# Tuning an antibody Fv against an ACT domain-containing protein

The starting design is an antibody Fv that sits across helix, strand and loop residues of an ACT domain-containing protein from Nitrososphaerota. All structures and outcomes here are computed rather than measured, and real binding may differ.

Target sequence: MSRRRLLVRLSNSYEAVLKLLLFAKQGRISLRELHLKSDDDEISAEMVVEAPPEKVDWFVKKASGSPIVIECRSLE

Starting design: VH: QVQLVQSGAEVKKPGSSVKVSCKASGGSFNDYFIIWVRQAPGQGLEWMGRILPYYGATNYAQKFQGRVTITADKSTTTAYMELSSLRSEDTAVYYCARSGSFENSLVMADWGQGTLVTVSS VL: DIQMTQSPSTLSASVGDRVTITCRASQSIYSKLAWYQQKPGKAPKLLIYKASNLQSGVPSRFSGSGSGTEFTLTISSLQPDDFATYYCQQYLEIGVTFGQGTKLEIK

Modelled complex:
Amino acid sequence: MSRRRLLVRLSNSYEAVLKLLLFAKQGRISLRELHLKSDDDEISAEMVVEAPPEKVDWFVKKASGSPIVIECRSLE
Amino acid sequence: QVQLVQSGAEVKKPGSSVKVSCKASGGSFNDYFIIWVRQAPGQGLEWMGRILPYYGATNYAQKFQGRVTITADKSTTTAYMELSSLRSEDTAVYYCARSGSFENSLVMADWGQGTLVTVSS
Amino acid sequence: DIQMTQSPSTLSASVGDRVTITCRASQSIYSKLAWYQQKPGKAPKLLIYKASNLQSGVPSRFSGSGSGTEFTLTISSLQPDDFATYYCQQYLEIGVTFGQGTKLEIK
């Protein structure tokens, strides 16, 4: 178990945020913090998660493969 | 300084496949997208897809979905683009590029030299 | 698809001239626009991103402006090295598209 910070850029839609959360639920990722900011063209999310490194890697790969997720990266 | 070196030109028959390589050196490979773009003779640029090498995550343009496969080998810092079921209209120069920073991950900051693929019977 | 239309298709100019190239998007792309320079036989080179931010190593005579649907690339004093084809690119979301190009030729 490690605490990881993720930076996510999403299409500007509620559907993108919902899908991001569904991926976290599917991966059984413990979500500690979620900070969302919307501007005219994108939603940015900063996530603090707690999970084994392999589950975090799975989540980043899953999210990054979705057409409504512009980018998802693990910081640190 | 990032350098992207692509494999050499290829001549292919319709219905076959081509696999173009893109070796990165002089910079980070894992944390930036490798993007594939093509340019038919005398034409503009066309985005094909991208990969984030550390995770193996890919996105493909709808036009190429089902025909293109993009992969990466982290140990050799090399990305690959394979295009199957080739047609004459696939004749083009194929470029790889490395993305910009996080905010600009759909922008092509550094480019390979290009690989000419000619499809003819 | 977001269509990108450049004007003019061809532009003739002399060294020292101020030139402007226009790019129009079929819908608002906010400031998600990049400009590239391409010389014959060479790969494109990124000049400008986010409509107005100059890429590292690009001469300051290049500048970009605009937002929404209309964008311009300006070269304040044309140099011999600037004769090339210029492309705009929208990157609002995955599925980026390019303009058809503007060829800048020596007069």

Numbering is sequential along each chain, and binder residues are marked VH or VL. VH Tyr55 and Ala57 rest on the target helix around Lys61, while VH Arg50, Phe102, Ser105 and Leu106 meet the strands carrying target Arg9, Ile70 and Glu71. VL Tyr30 and Lys32 face the target's acidic Asp40–Glu42 loop. This design begins as the current lead.

## 1. VH Tyr54Trp/VL Tyr30Leu

If the budget covers only improvements, does VH Tyr54Trp/VL Tyr30Leu qualify? It doesn't; predicted binding falls sharply.

VH Tyr54 only grazes target Asp57, whereas VL Tyr30 lies against target Asp40 and Asp41 and hydrogen-bonds to the Asp40 backbone. The variant cannot be placed reliably. Leucine cannot make that side-chain bond and tryptophan adds bulk, so either could be responsible.

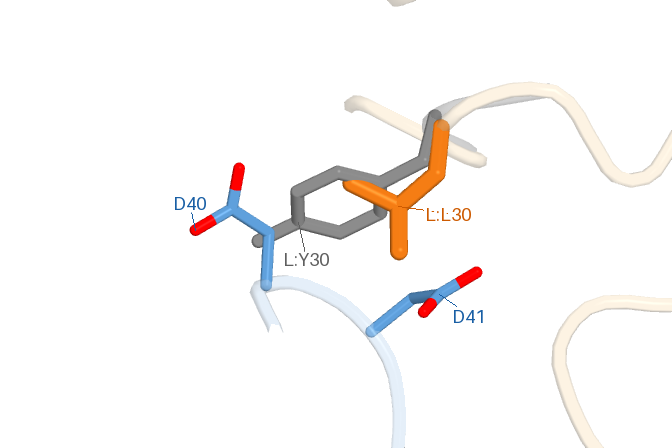
VL Tyr30Leu, overlaid on the earlier pose, with the old side chain gray, the new one orange and target Asp40 and Asp41 blue. These views use one predicted model apiece and draw its polar contacts as dashes; only those that persist from model to model count as bonds in the text.

## 2. VH Asn59Thr/VL Ile94Val

Would ordering VH Asn59Thr/VL Ile94Val give a better binder? Yes, it is predicted to, and it becomes the current lead.

VH Thr59 keeps asparagine's hydrogen bond to the target Ser64 backbone, adds one to the Gly65 backbone and touches Pro67. VL Val94 stays against target Pro67. Elsewhere, VH Arg50 gains a bond to the target Val69 backbone, while VH Asp31 loses target Arg73 and VH Phe102 loses target Leu7. Compact, branched side chains may suit this spot, though neither change is tested alone.

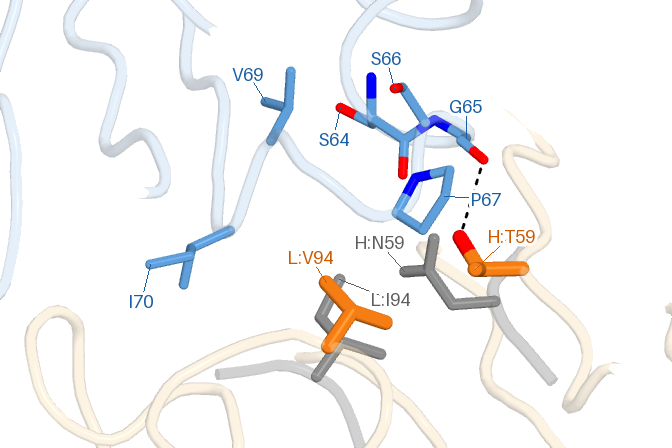
VH Asn59Thr/VL Ile94Val beside target Ser64, Gly65 and Pro67.

## 3. VH Phe33Gly

Is VH Phe33Gly worth pursuing? No, it is expected to bind far worse.

In the current lead, VH Phe33 only brushes target Ile70 and Glu71, yet with glycine no dependable pose emerges. The ring may support neighboring binder loops, and glycine may make its own loop too flexible.

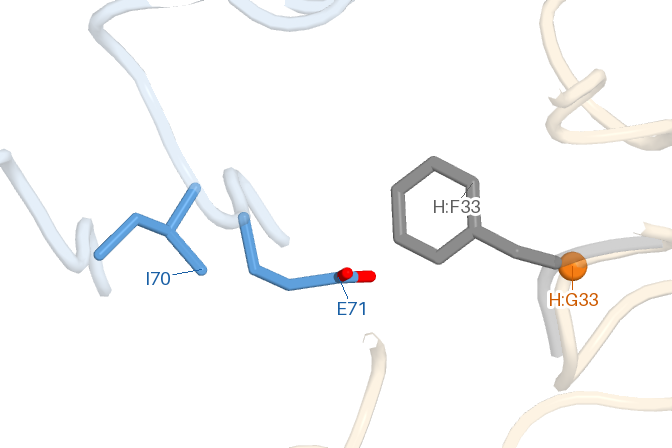
VH Phe33Gly beside target Ile70 and Glu71.

## 4. VH Thr59Val/VL Glu93Asp

Would you expect VH Thr59Val/VL Glu93Asp to destabilize the complex? No, computed stability is about the same, so the current lead stays.

VH Val59 gives up threonine's backbone bonds but nestles against target Gly65 and Pro67. The shorter VL Asp93 keeps little of glutamate's contact with target Ser11. Valine resembles threonine without its hydroxyl, so shape may matter more than hydrogen bonding at VH 59, unless the changes offset each other.

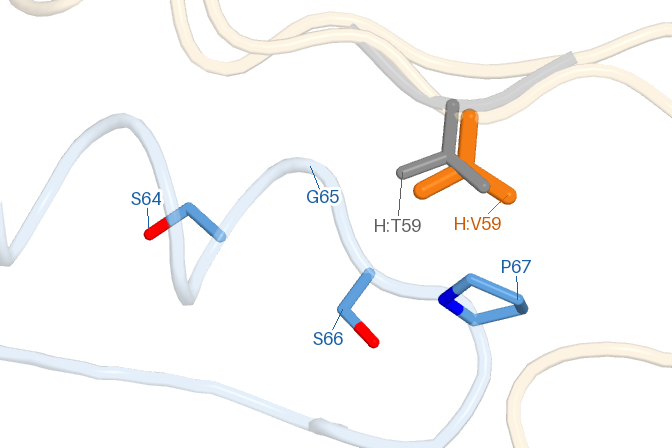
VH Thr59Val beside target Ser64 through Pro67.

## 5. VH Tyr55His/VH Leu106Ile

Does VH Tyr55His/VH Leu106Ile help or harm? It harms predicted binding severely.

VH Tyr55 spans Asp57, Val60 and Lys61 on the target helix, and VH Leu106 leans on target Ile70. The variant's placement is uncertain. A smaller ring or a shifted branch point could each spoil the packing.

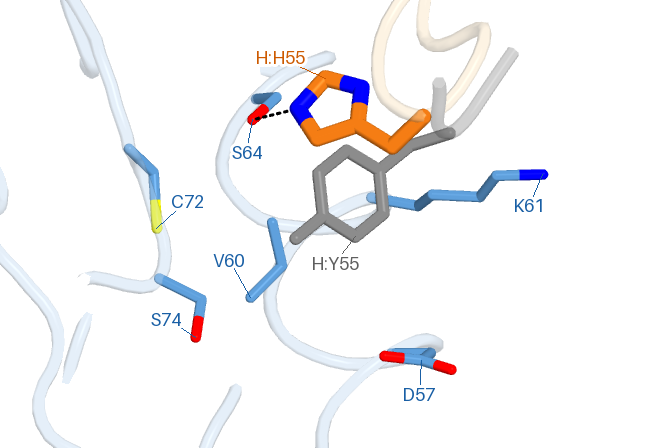
VH Tyr55His beside target Asp57, Val60 and Lys61.

## 6. VH Glu103Ile/VL Glu93Gly

Does VH Glu103Ile/VL Glu93Gly leave binding better or worse? Far worse, by prediction.

Beforehand, VH Glu103 bonds through its backbone to target Arg9, and VL Glu93 touches target Ser11. Afterward, no convincing complex forms. Isoleucine could offer the same backbone bond, so lost negative charge near target Arg9 or altered loop shapes are plausible causes.

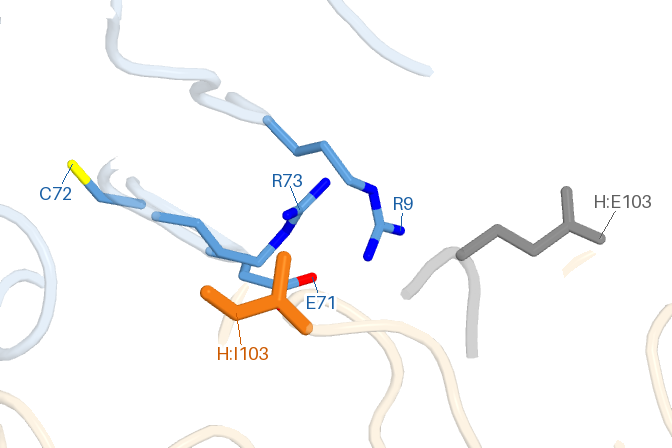
VH Glu103Ile, overlaid on the earlier pose, with target Arg9, Glu71 and Arg73.

## 7. VH Ser105Asn

Does VH Ser105Asn earn a place in a budget reserved for gains? It doesn't; modelled binding goes down.

Serine hydrogen-bonds to target Arg9. Asparagine bonds instead to target Glu71 and the Ile70 backbone, and VH Thr59 loses its bond to target Ser64. The new bonds apparently fail to make up for a small hydroxyl placed beside the arginine.

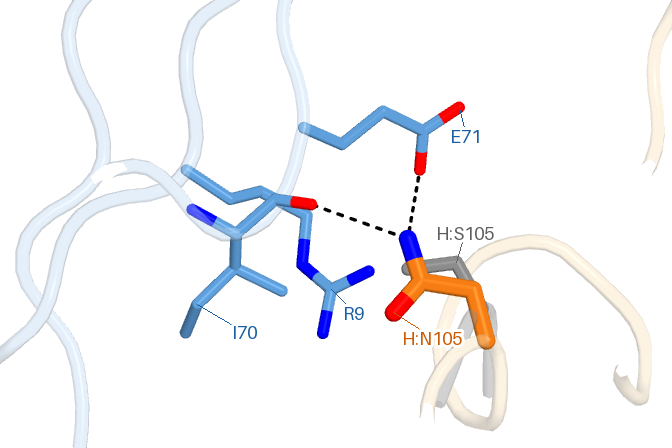
VH Ser105Asn beside target Arg9, Ile70 and Glu71.

## 8. VL Tyr91His

Would VL Tyr91His be a better binder to order? Yes, it is expected to be, and it becomes the current lead.

Neither side chain makes lasting contact with the target. VH Phe102 regains target Leu7, while VH Thr59 loses its bond to target Ser64. The benefit may be indirect, through the way the binder's loops settle.

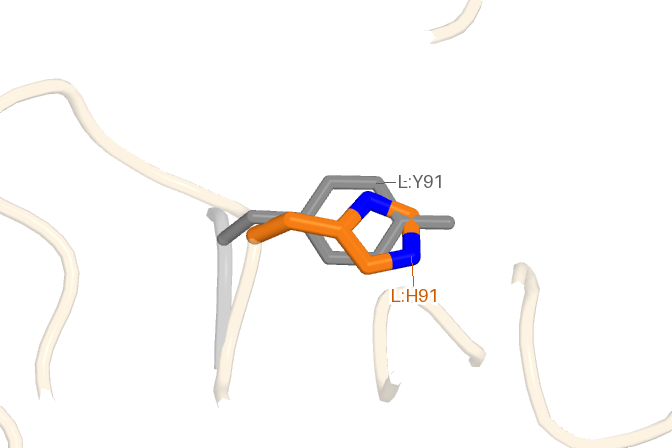
VL Tyr91His, with no target residue near enough to draw.

## 9. VH Ala57Gly/VH Thr59Asn

Is VH Ala57Gly/VH Thr59Asn worth taking further? No, its computed binding is far worse.

VH Ala57 fits against target Lys61 and Ser64, which glycine merely skims. VH Asn59 keeps the bond to the target Gly65 backbone but loses Pro67. Both changes thin the packing, which probably explains the decline, although their shares are unknown.

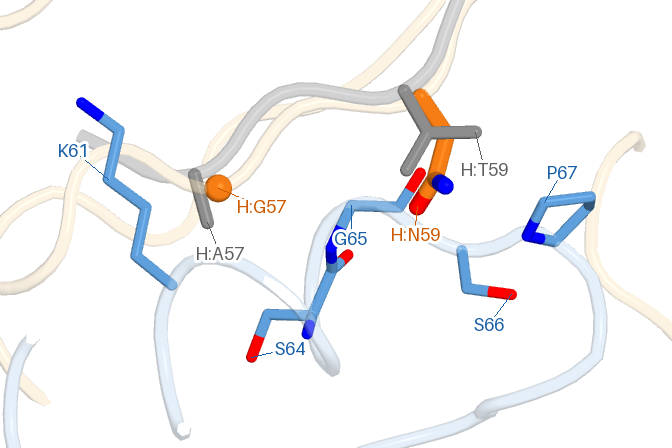
VH Ala57Gly/VH Thr59Asn beside target Lys61, Ser64, Gly65 and Pro67.

## 10. VH Met108Phe/VL Glu93Gln

Should VH Met108Phe/VL Glu93Gln destabilize the complex? No, it is predicted to stabilize it, and both changes join the current lead.

Neither position steadily touches the target, before or after, but VL Val94 now also reaches target Ile70. Phenylalanine might firm up the binder's interior, and glutamine removes a charge. The contacts do not reveal which matters.

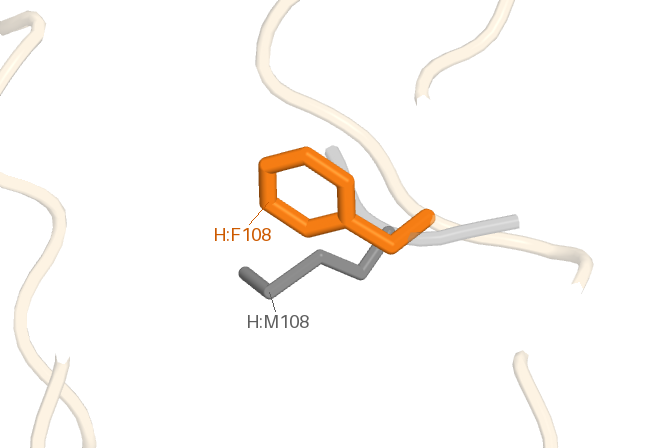
VH Met108Phe, with no target residue within drawing range.

## 11. VH Leu52Ile/VH Tyr55Arg

Put plainly, does VH Leu52Ile/VH Tyr55Arg help or harm? It greatly harms modelled binding.

The binder adopts a different pose. VH Ile52 trades leucine's faint contact with target Ser64 for Arg73 and Leu75. VH Arg55 leaves the helix for target Ser74 through Glu76 and Arg4, whose like charge is unfavorable. Losing tyrosine may remove an anchor, though isoleucine could contribute.

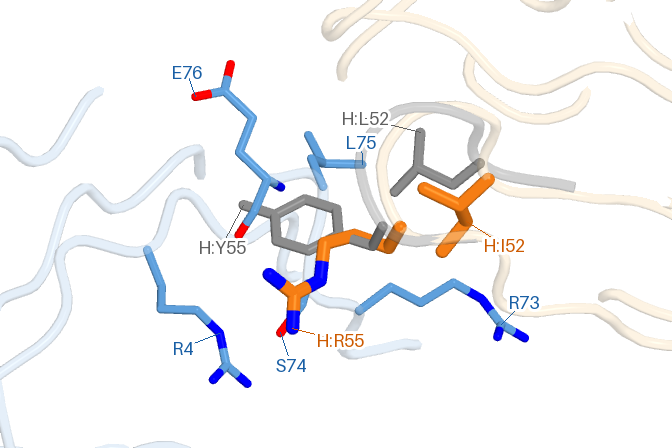
VH Leu52Ile/VH Tyr55Arg, with the old binder overlaid on the new pose, beside target Arg4 and Arg73 through Glu76.

## 12. VH Arg50Glu

Is binding better or worse with VH Arg50Glu? It is expected to be far worse.

VH Arg50 hydrogen-bonds to the backbone of target Val69 and Ile70, and the variant has no trustworthy pose. A charged glutamate is shorter and cannot donate hydrogen bonds to backbone carbonyls, so it probably breaks this attachment.

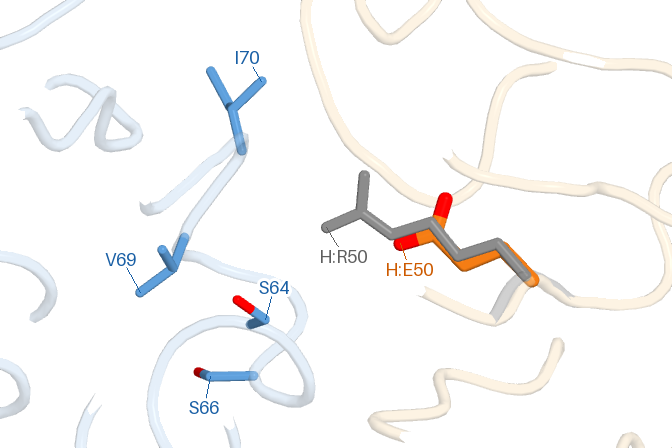
VH Arg50Glu, overlaid on the earlier pose, with target Val69 and Ile70.

## 13. VH Tyr55His

With funds only for improvements, does VH Tyr55His alone qualify? It doesn't; computed binding drops steeply.

Histidine keeps target Val60 and hydrogen-bonds to Asp57 and the Ser74 backbone, but loses Lys61. Neighbors shift too: VH Arg50 loses target Val69, and VH Ala57 loses target Ser64. Tyrosine's broad coverage of the helix seems worth more than the added bonds. This change may also have been enough to sink trial 5.

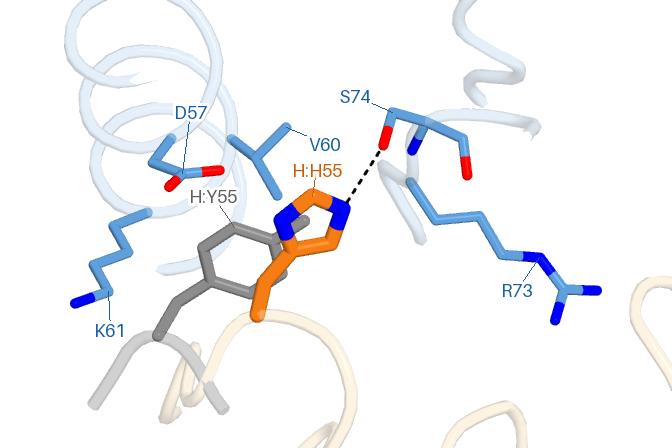
VH Tyr55His with target Asp57, Val60, Lys61 and Ser74.

## 14. VH Thr59Ser/VH Ser105Lys

Would ordering VH Thr59Ser/VH Ser105Lys improve on the current lead? No, the prediction is a far worse binder.

VH Ser59 loses target Pro67 and the Gly65 backbone bond. VH Lys105 forms a salt bridge with target Glu71 but gives up the bond to Arg9, and VL Val94 loses target Ile70. The result fits a preference for branching at VH 59 and small size at VH 105, without separating the two.

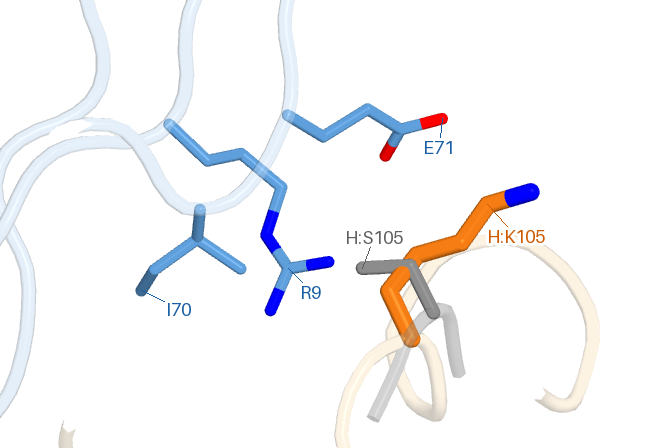
VH Ser105Lys beside target Arg9, Ile70 and Glu71.

## 15. VH Phe102Tyr/VL Val94Ile

Does VH Phe102Tyr/VL Val94Ile merit pursuit? No, it is predicted to bind far worse.

VH Tyr102 retains target Arg9 and Arg73 and bonds through its backbone to Glu71, but loses phenylalanine's packing against Leu7 and Glu71. VL Ile94 touches target Pro67 and Ile70 as valine does. The added hydroxyl may unseat the ring, although isoleucine cannot be cleared of blame.

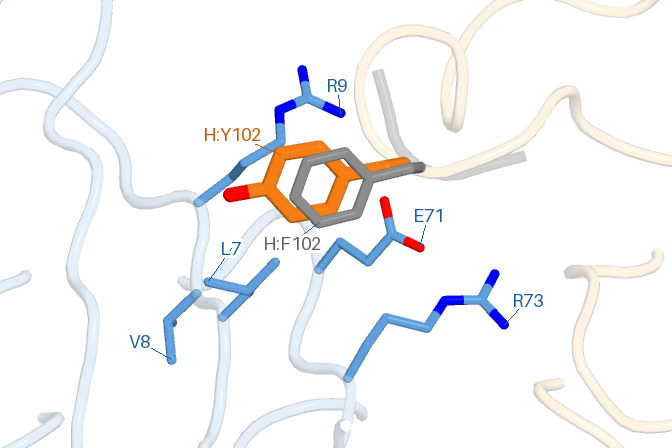
VH Phe102Tyr beside target Leu7, Arg9, Glu71 and Arg73.

## What this target wants

The best design comes from trial 10 and carries VH Asn59Thr/Met108Phe and VL Tyr91His/Glu93Gln/Ile94Val. It is predicted to bind far better than the start, with a confidently modelled interface.

Final design: VH: QVQLVQSGAEVKKPGSSVKVSCKASGGSFNDYFIIWVRQAPGQGLEWMGRILPYYGATTYAQKFQGRVTITADKSTTTAYMELSSLRSEDTAVYYCARSGSFENSLVFADWGQGTLVTVSS VL: DIQMTQSPSTLSASVGDRVTITCRASQSIYSKLAWYQQKPGKAPKLLIYKASNLQSGVPSRFSGSGSGTEFTLTISSLQPDDFATYYCQQHLQVGVTFGQGTKLEIK

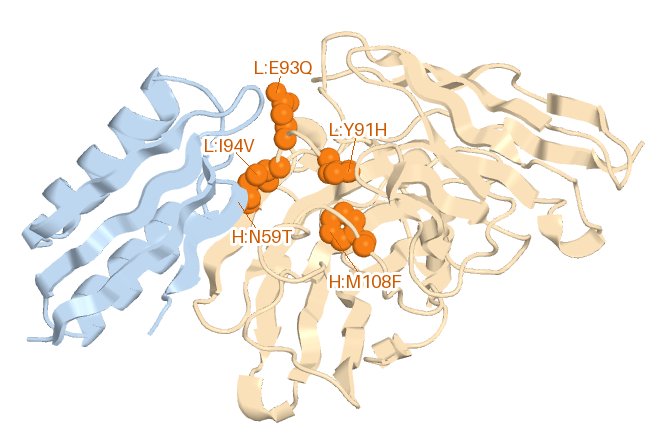
The final complex, with the target pale blue, the binder pale orange and side chains that differ from the start as orange spheres.

Along the target helix and the following loop, the predictions favor a broad tyrosine ring at VH 55, alanine at VH 57, and compact, branched residues at VH 59 and VL 94. On the strands, they favor arginine at VH 50 to bond with the backbone, a small serine at VH 105, and nonpolar VH Phe102 and Leu106. At the acidic loop, the best design retains VL Tyr30, the salt-bridging VL Lys32 and nonpolar VL Leu92, the latter two untested.

The clearest things to avoid, because single changes isolate them, are glycine at VH 33, charge reversal at VH 50, histidine at VH 55 and asparagine at VH 105. Overall, the predictions favor keeping close packing over trading it for new polar contacts, and they reward some changes behind the interface, such as histidine at VL 91.